The target is a DUF4384 domain-containing protein from Advenella, possibly a single domain of it.

Target sequence: MKLRTTITTLSVLMAAAFPLSSFSQTAAPDAKQSSLASGLVSDGGVSAELTSVVKTGNRVTVKVRFMETDPEANKISVVYSRLDKSAYENDFYLLAGDKKYLLLKDSAGKPLAPEKLVLAGKGKLRGIWYGTFPAPPAGESLMLFLPNIEPLGPFSIADE

Starting minibinder sequence: QEEFNEDDFSEQDILNILANVNQSRDFREVLLWALEDYGITEEQAKKVWEKYKDKYGLDDFFEL

This is the structural model for those sequences.
């Protein structure tokens, strides 16, 4: 018997889908520096850069910065205006193989990430973002999915 | 020294950070790591905040 419990978010997937990681020798992450992965913001003129992946216990916190790529693109970009239930379940996750890891929530049930993200229309740095997820197994090749941003990866988590 | 220089980090860039921090639930911690990551002193950020807080409706990041 066992446990038909409602396990949390992983209800998302046990769907042991296909292994998608095969970028073994692609971009090696930069241990100290600025960008471990990058991707475009769908509104254009801005690039998202994964700059930090830090595991603490069974959690991993990632940080993303948004950098101007076209100085003539002078508009505010709304990446997401609300982190509602649908967005939480579908738009924010780490993908390790075929398993999705959703944002963790605090004791009030709120995801550990900003409730909205609006990028400025001026400046070299247009915005910042962070999110905390359950830590996938160390060494797995990961991709970070965020709304309206190309998937960021591959990268991996070093064990502590 | 690369894509963003500590010396070239503009007042606008600092303001953009503050605006994003303003939308975060743990804004004090987010502010501190952002300042450290981008080489911005708390005094620099406080000066930009003082100058623009009313215009942009920024919260009280620098309570004491």

All structures and outcomes described here come from computation, and no affinity has been measured.

The starting sequence is the initial working design. The first variant mutates binder aspartate 7 to arginine and phenylalanine 62 to methionine, two loop residues without stable target contacts. For this variant, the predicted strength of binding persists. The binder shifts, but neither new side chain engages the target, and neither mutation is kept.

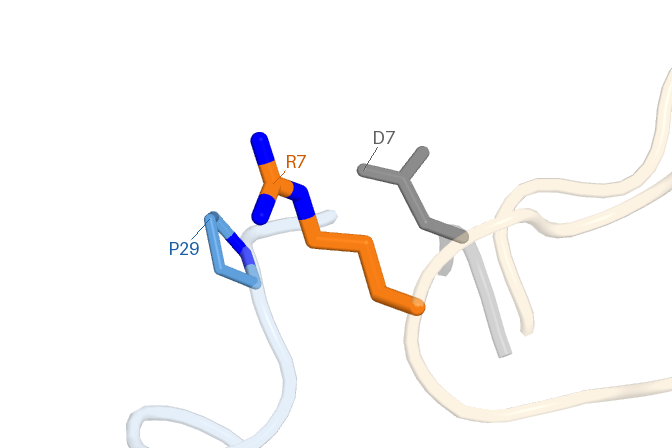
Aspartate 7 to arginine near target Pro29, with the old binder overlaid on the new pose (old side chain gray, new orange, target residues blue). Only one of the repeated predictions is pictured each time, with dashes for its possible hydrogen bonds; the text goes by what most predictions agree on, which may be fewer bonds.

The next variant changes glutamate 3 to tyrosine, phenylalanine 9 to glutamine and asparagine 16 to serine. Glu3 has no steady partner, while Phe9 rests on target Leu125. Asn16, in helix 1, lies against target Ala120 and hydrogen-bonds to the backbone of Lys122 and Leu125. The variant shows reduced predicted binding and cannot be placed reliably. Serine may be too short for those bonds, and glutamine is a poorer partner for leucine.

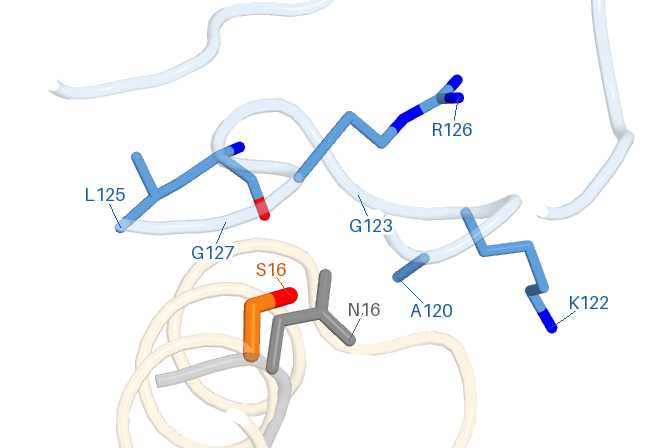
Asparagine 16 to serine, overlaid on the earlier pose near target Ala120, Lys122 and Leu125.

Glutamine 12 to methionine, aspartate 13 to glutamate and tyrosine 38 to phenylalanine are tested together. Gln12 touches target Lys122, and Asp13 packs against target Leu125 while bonding to the backbone of Lys124 and Leu125. Tyr38, in helix 2, meets target Arg65, Leu125 and Ile128. With these mutations, affinity is expected to decrease. All these contacts survive in a shifted pose, so they do not explain the loss.

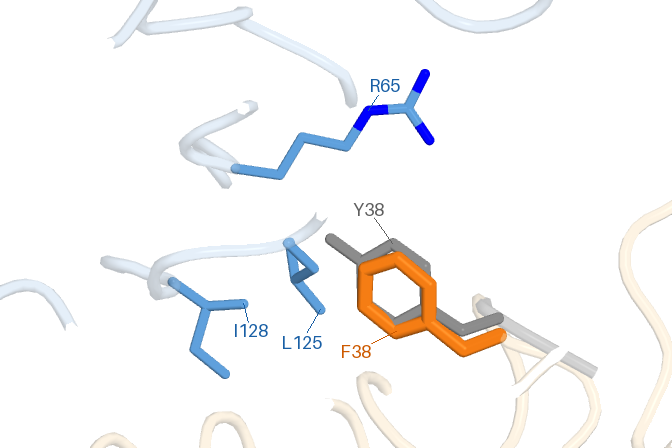
Tyrosine 38 to phenylalanine beside target Arg65, Leu125 and Ile128.

Another variant pairs glutamate 3 to lysine, at a noncontacting position, with tyrosine 38 to methionine, replacing the ring against target Arg65, Leu125 and Ile128. The modelled strength of binding holds, and the working design stays. Met38 loses Ile128 but keeps the other partners, while binder Asp13 gains packing on target Lys124. A flexible hydrophobic chain apparently can stand in for the ring here.

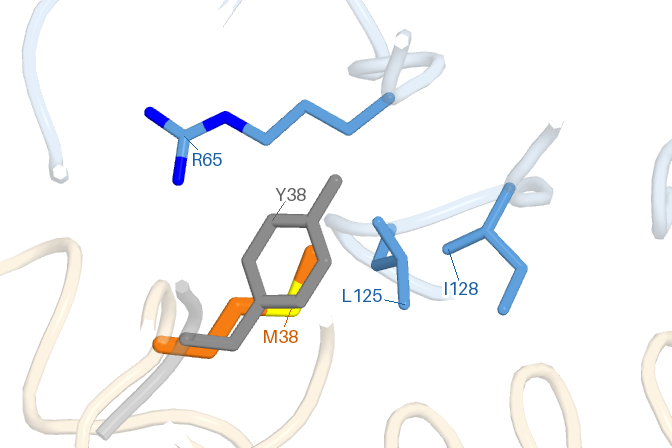
Tyrosine 38 to methionine by target Arg65, Leu125 and Ile128, with the old binder overlaid on the new pose.

Glutamate 3 to aspartate, again away from the target, accompanies asparagine 16 to aspartate, which alters the amide bonded to the target's Lys122 and Leu125 backbone. This variant shows greatly reduced computed binding, with no dependable pose. Aspartate matches asparagine in size but cannot donate a hydrogen bond, so it may leave a charge facing backbone carbonyls.

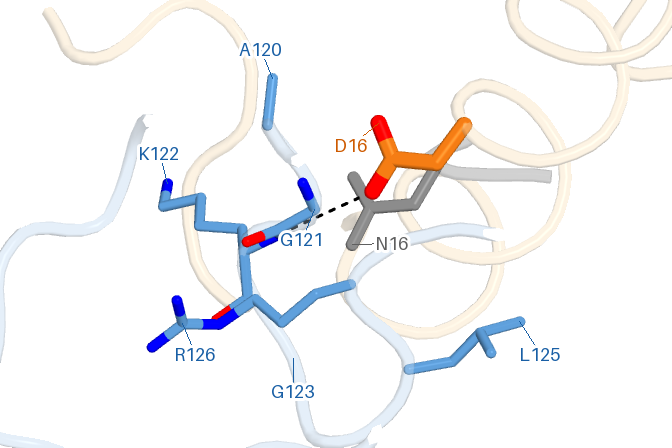
Asparagine 16 to aspartate among target Ala120, Lys122 and Leu125.

Asparagine 16 to glutamate is then combined with asparagine 20 to tyrosine. Asn16 holds the target loop around Lys122, and Asn20, a helical turn away, lies on target Gly127 and Ile128 and bonds to the backbone of Val118 and Ile128. With both replaced, predicted affinity falls sharply, and placement is uncertain. Glutamate also lacks a donor, and tyrosine may be too bulky so close to the target strands.

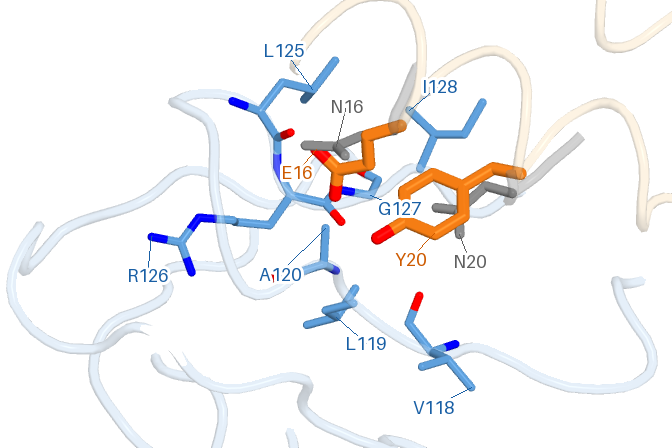
Asparagine 20 to tyrosine and asparagine 16 to glutamate, overlaid on the earlier pose near target Val118, Leu125, Gly127 and Ile128.

The following variant changes phenylalanine 4 to leucine and aspartate 13 to tyrosine. Phe4 grazes target Arg65 and Met67, and Asp13 bonds to the backbone of target Lys124 and Leu125. The predicted strength of binding shrinks. Leu4 has no stable contact, and Tyr13 still lies on Leu125 but loses the hydrogen bonds. A ring is probably a poor substitute for a carboxylate that can accept bonds from backbone amides.

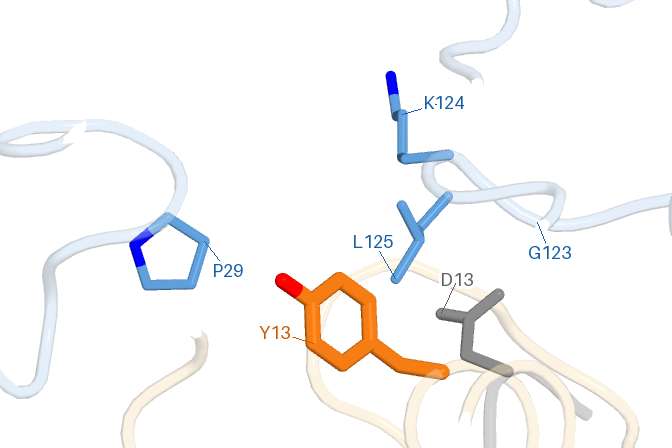
Aspartate 13 to tyrosine near target Lys124 and Leu125.

Asparagine 20 to serine shortens the residue bonded to target Val118 and Ile128, and leucine 35 to isoleucine alters a noncontacting site in helix 2. The variant shows improved predicted binding and becomes the working design. Ser20 gives up the Val118 bond but keeps the Ile128 bond and the packing on Gly127 and Ile128. A smaller polar group may let the helix settle better, although Ile35, still off the interface, could contribute.

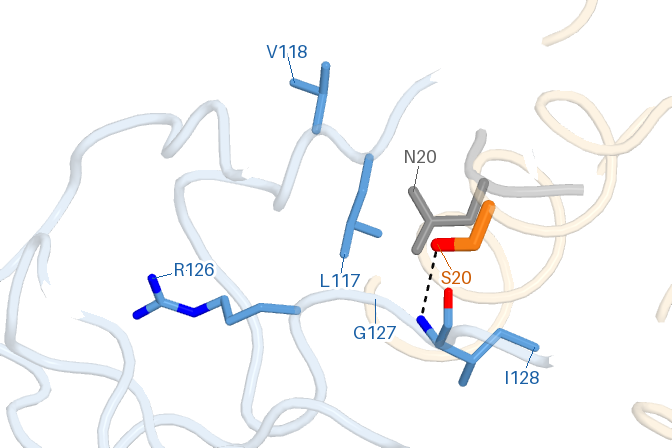
Asparagine 20 to serine beside target Val118, Gly127 and Ile128.

Glutamate 6 to lysine is paired with aspartate 37 to valine. Glu6 only brushes target Lys32, whereas Asp37, in helix 2, forms a salt bridge with target Lys63 and a hydrogen bond to Tyr130. Affinity is expected to drop steeply. Lys6 makes no lasting contact, and Val37 merely rests against Lys63. Binder Phe4 gains target Arg65, but binder Tyr38 leaves Leu125. Losing the charge pair and hydrogen bond is the likeliest cause.

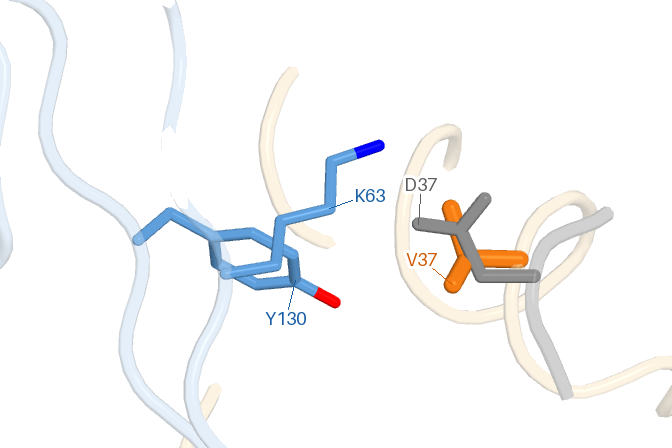
Aspartate 37 to valine by target Lys63 and Tyr130.

Three loop mutations follow: phenylalanine 4 to leucine, aspartate 8 to glycine and serine 24 to glutamine. Of the old residues, only Ser24 reaches the target, lightly touching Pro114. The modelled strength of binding grows, and all three are carried forward. Gln24 packs against target Ala113 and Pro114, while Leu4 and Gly8 stay clear. The longer side chain plausibly fills a gap, though its effect is not isolated.

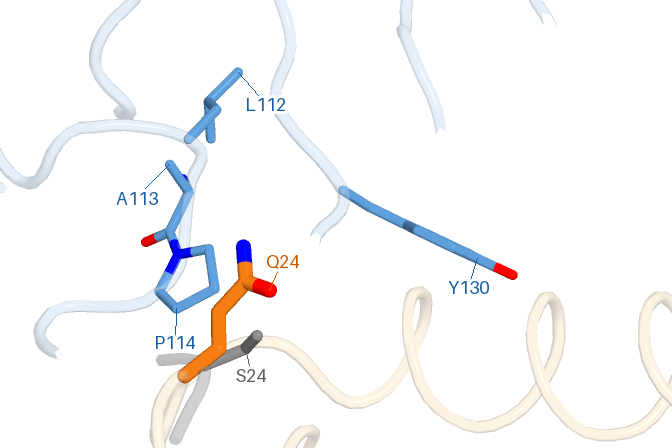
Serine 24 to glutamine near target Ala113, Pro114 and Tyr130.

The next variant carries glutamate 2 to threonine, aspartate 13 to isoleucine and tyrosine 38 to methionine. Glu2 lies against target Lys32, Asp13 bonds to the target's Lys124 and Leu125 backbone, and Tyr38 covers target Arg65, Leu125 and Ile128. It shows much weaker predicted binding and no trustworthy pose. Because Met38 is tolerated in an earlier variant, suspicion falls mainly on Ile13, whose side chain cannot hydrogen-bond.

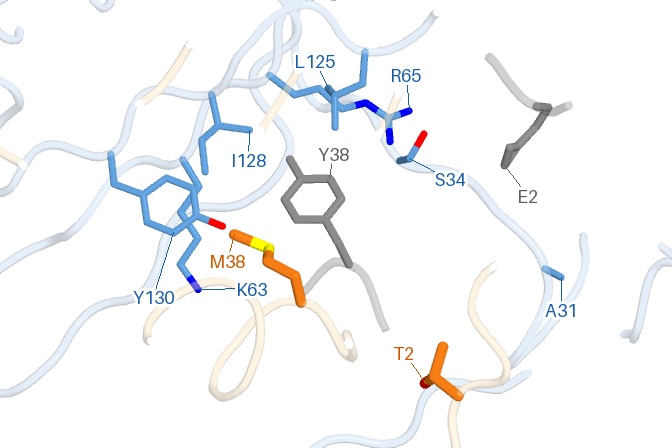
Tyrosine 38 to methionine and glutamate 2 to threonine, overlaid on the earlier pose near target Ala31, Arg65, Leu125 and Ile128.

Glutamate 2 to isoleucine, serine 20 to glycine and glutamine 23 to glutamate come next. Glu2 touches target Lys32, and Ser20 bonds to target Ile128. Gln23 packs on target Lys116, bonds to the Val118 backbone and pairs its own backbone with that of Glu115. Computed affinity decreases. Ile2 only skims target Arg65, and Gly20 scarcely reaches Ile128. Glu23 gains a salt bridge to Lys116, and binder Asn16 gains packing on Leu125, but these apparently cannot offset the lost bonds to the target backbone.

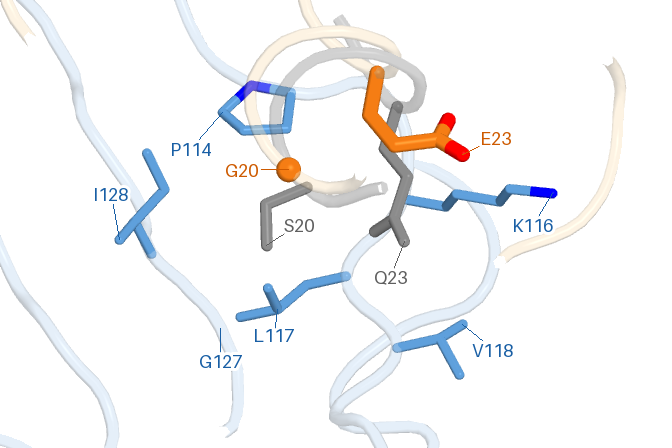
Glutamine 23 to glutamate and serine 20 to glycine near target Lys116, Val118 and Ile128.

Glutamate 2 to lysine and glutamate 3 to isoleucine accompany aspartate 37 to glutamate. Glu2 meets target Lys32, Glu3 is free, and Asp37 engages target Lys63 and Tyr130. The predicted strength of binding shrinks markedly. Lys2 and Ile3 find no partners, and Glu37 only grazes target Thr51 and Lys63. Binder Arg25 picks up target Leu112, but binder Ile17, Gln23 and Gln24 lose contacts. Position 37 seems to need aspartate's length as well as its charge.

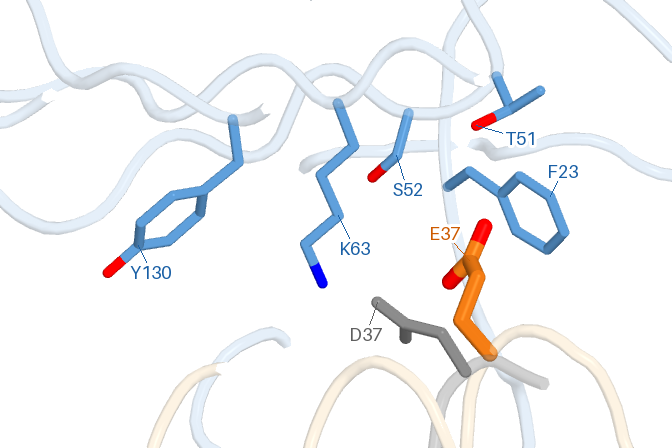
Aspartate 37 to glutamate near target Thr51, Lys63 and Tyr130.

Another variant combines glutamate 2 to lysine, phenylalanine 9 to tyrosine and aspartate 26 to asparagine. Glu2 rests on target Lys32 and Phe9 on target Leu125, while Asp26 has no partner. It shows essentially unchanged predicted binding and is not adopted. Tyr9 keeps Leu125 and adds a hydrogen bond to target Arg65, while Lys2 and Asn26 make no steady contact. The tolerance of Lys2 further implicates Glu37 in the preceding loss.

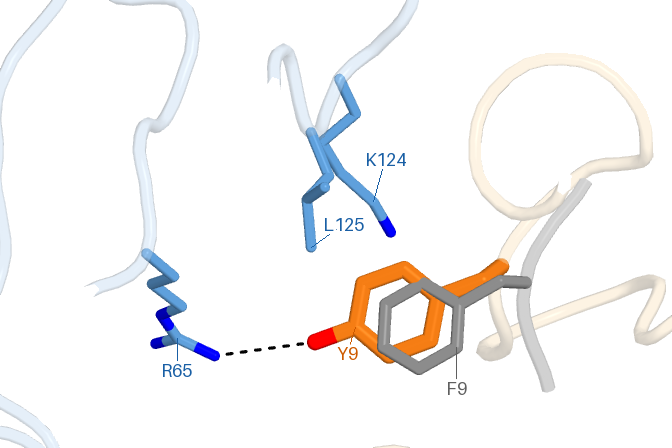
Phenylalanine 9 to tyrosine beside target Arg65 and Leu125.

Aspartate 7 to arginine returns, now with leucine 64 to glutamine. Neither old residue holds the target. Affinity is expected to increase, and this becomes the working design. In the shifted pose, the Arg7 backbone bonds to the backbone of target Asp30 and Ala31, binder Asn16 gains target Arg126, and Gln64 stays free. Since Arg7 brings no gain in the first variant, any benefit probably depends on the surrounding sequence.

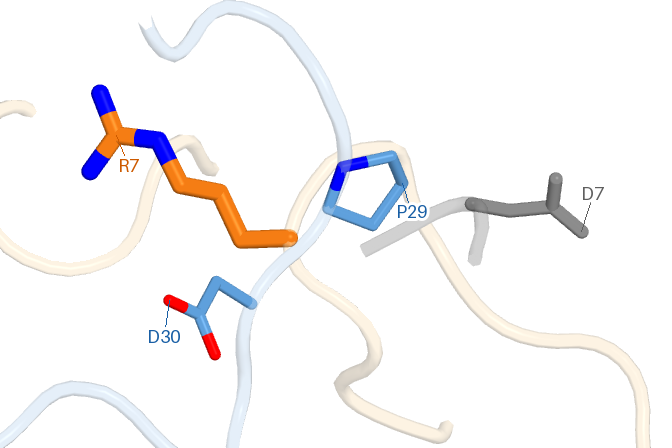
Aspartate 7 to arginine near target Pro29 and Asp30, with the old binder overlaid on the new pose.

Glutamate 6 to arginine, at a site now without contacts, is paired with glutamine 23 to methionine, replacing the residue that holds target Glu115, Lys116 and Val118. The modelled strength of binding falls substantially. Neither new residue engages the target, and binder Gln24 loses target Ala113. As with Glu23, the absence of glutamine's amide may loosen this end of helix 1.

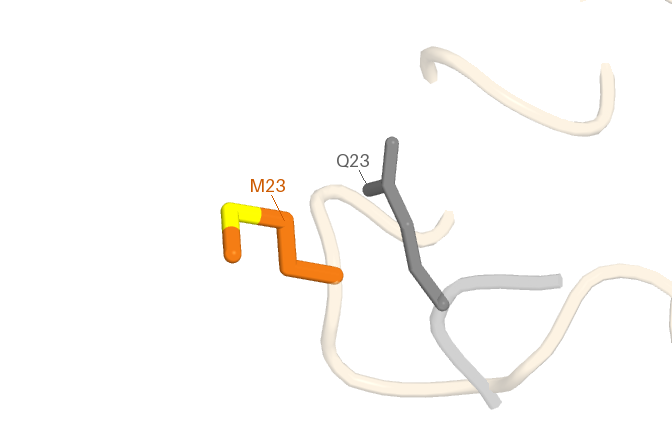
Glutamine 23 to methionine, with the old binder overlaid on the new pose and no target residue close enough to draw.

Phenylalanine 27 to lysine in helix 2 and glutamate 42 to phenylalanine in helix 3 replace residues without stable target contacts. The variant shows improved computed binding, and both mutations are kept. Neither new residue makes a steady contact, and binder Gln24 loses its packing on target Ala113, so the contacts leave the gain unexplained.

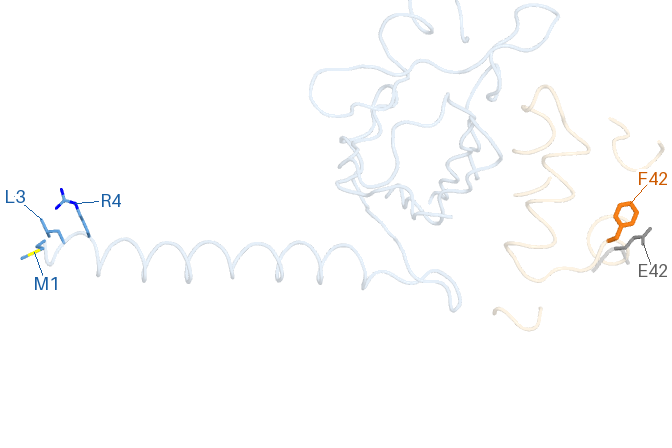
Glutamate 42 to phenylalanine, with target Met1, Leu3 and Arg4.

Glutamine 12 to aspartate is tested with tryptophan 33 to methionine. Gln12 touches target Lys122, and Trp33 spans target Lys63 and Tyr130. Predicted affinity stays about the same, and the working design stands. Asp12 adds a salt bridge to Lys122, while Met33 keeps Tyr130 but loses Lys63. The effects may cancel, or both may be small.

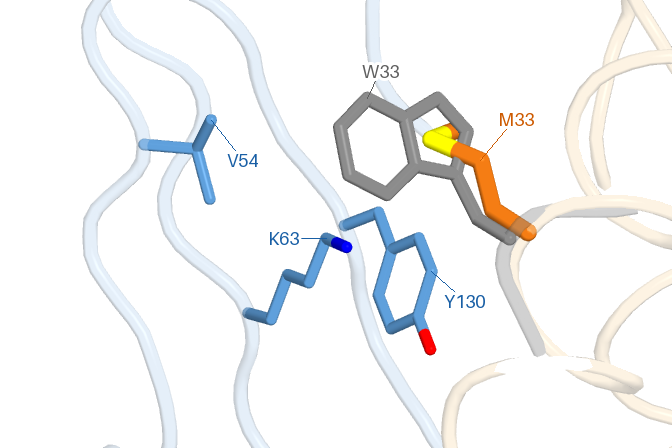
Tryptophan 33 to methionine near target Val54, Lys63 and Tyr130.

The best design overall is the variant that introduces Lys27 and Phe42, and it also carries Leu4, Arg7, Gly8, Ser20, Gln24, Ile35 and Gln64. Its interface is modelled with confidence, and its predicted binding is far better than that of the starting design.

Final sequence: QEELNERGFSEQDILNILASVNQQRDKREVLLWAIEDYGITFEQAKKVWEKYKDKYGLDDFFEQ

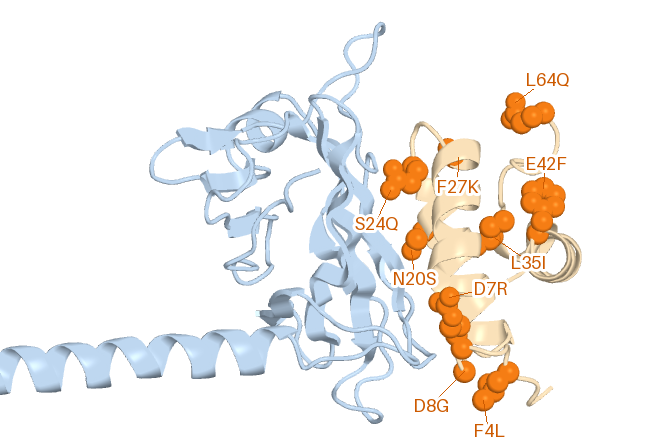
The final complex, with the target pale blue, the binder pale orange and side chains that differ from the start as orange spheres.

The predictions favor a binder whose first helix offers polar side chains to the target's exposed backbone, although combined mutations make each preference an inference. Asp13 and Asn16 hold the loop from target Lys122 to Leu125, the small Ser20 bonds to target Ile128, and Gln23 bonds to target Val118. Just beyond, Gln24 reaches target Pro114 and the Tyr130 backbone, and Arg25 pairs with target Asp106.

Hydrophobic packing completes the interface. Binder Phe9, Ile17 and Tyr38 surround target Leu125, while binder Val30 and Trp33 cover target Tyr130, next to the salt bridge from binder Asp37 to target Lys63. Tyrosine at 9 and methionine at 33 or 38 can be tolerated. The predictions disfavor replacing Asp13 or Asp37, even with glutamate, removing the amide at 16 or 23, and placing either a bulky ring or glycine at 20.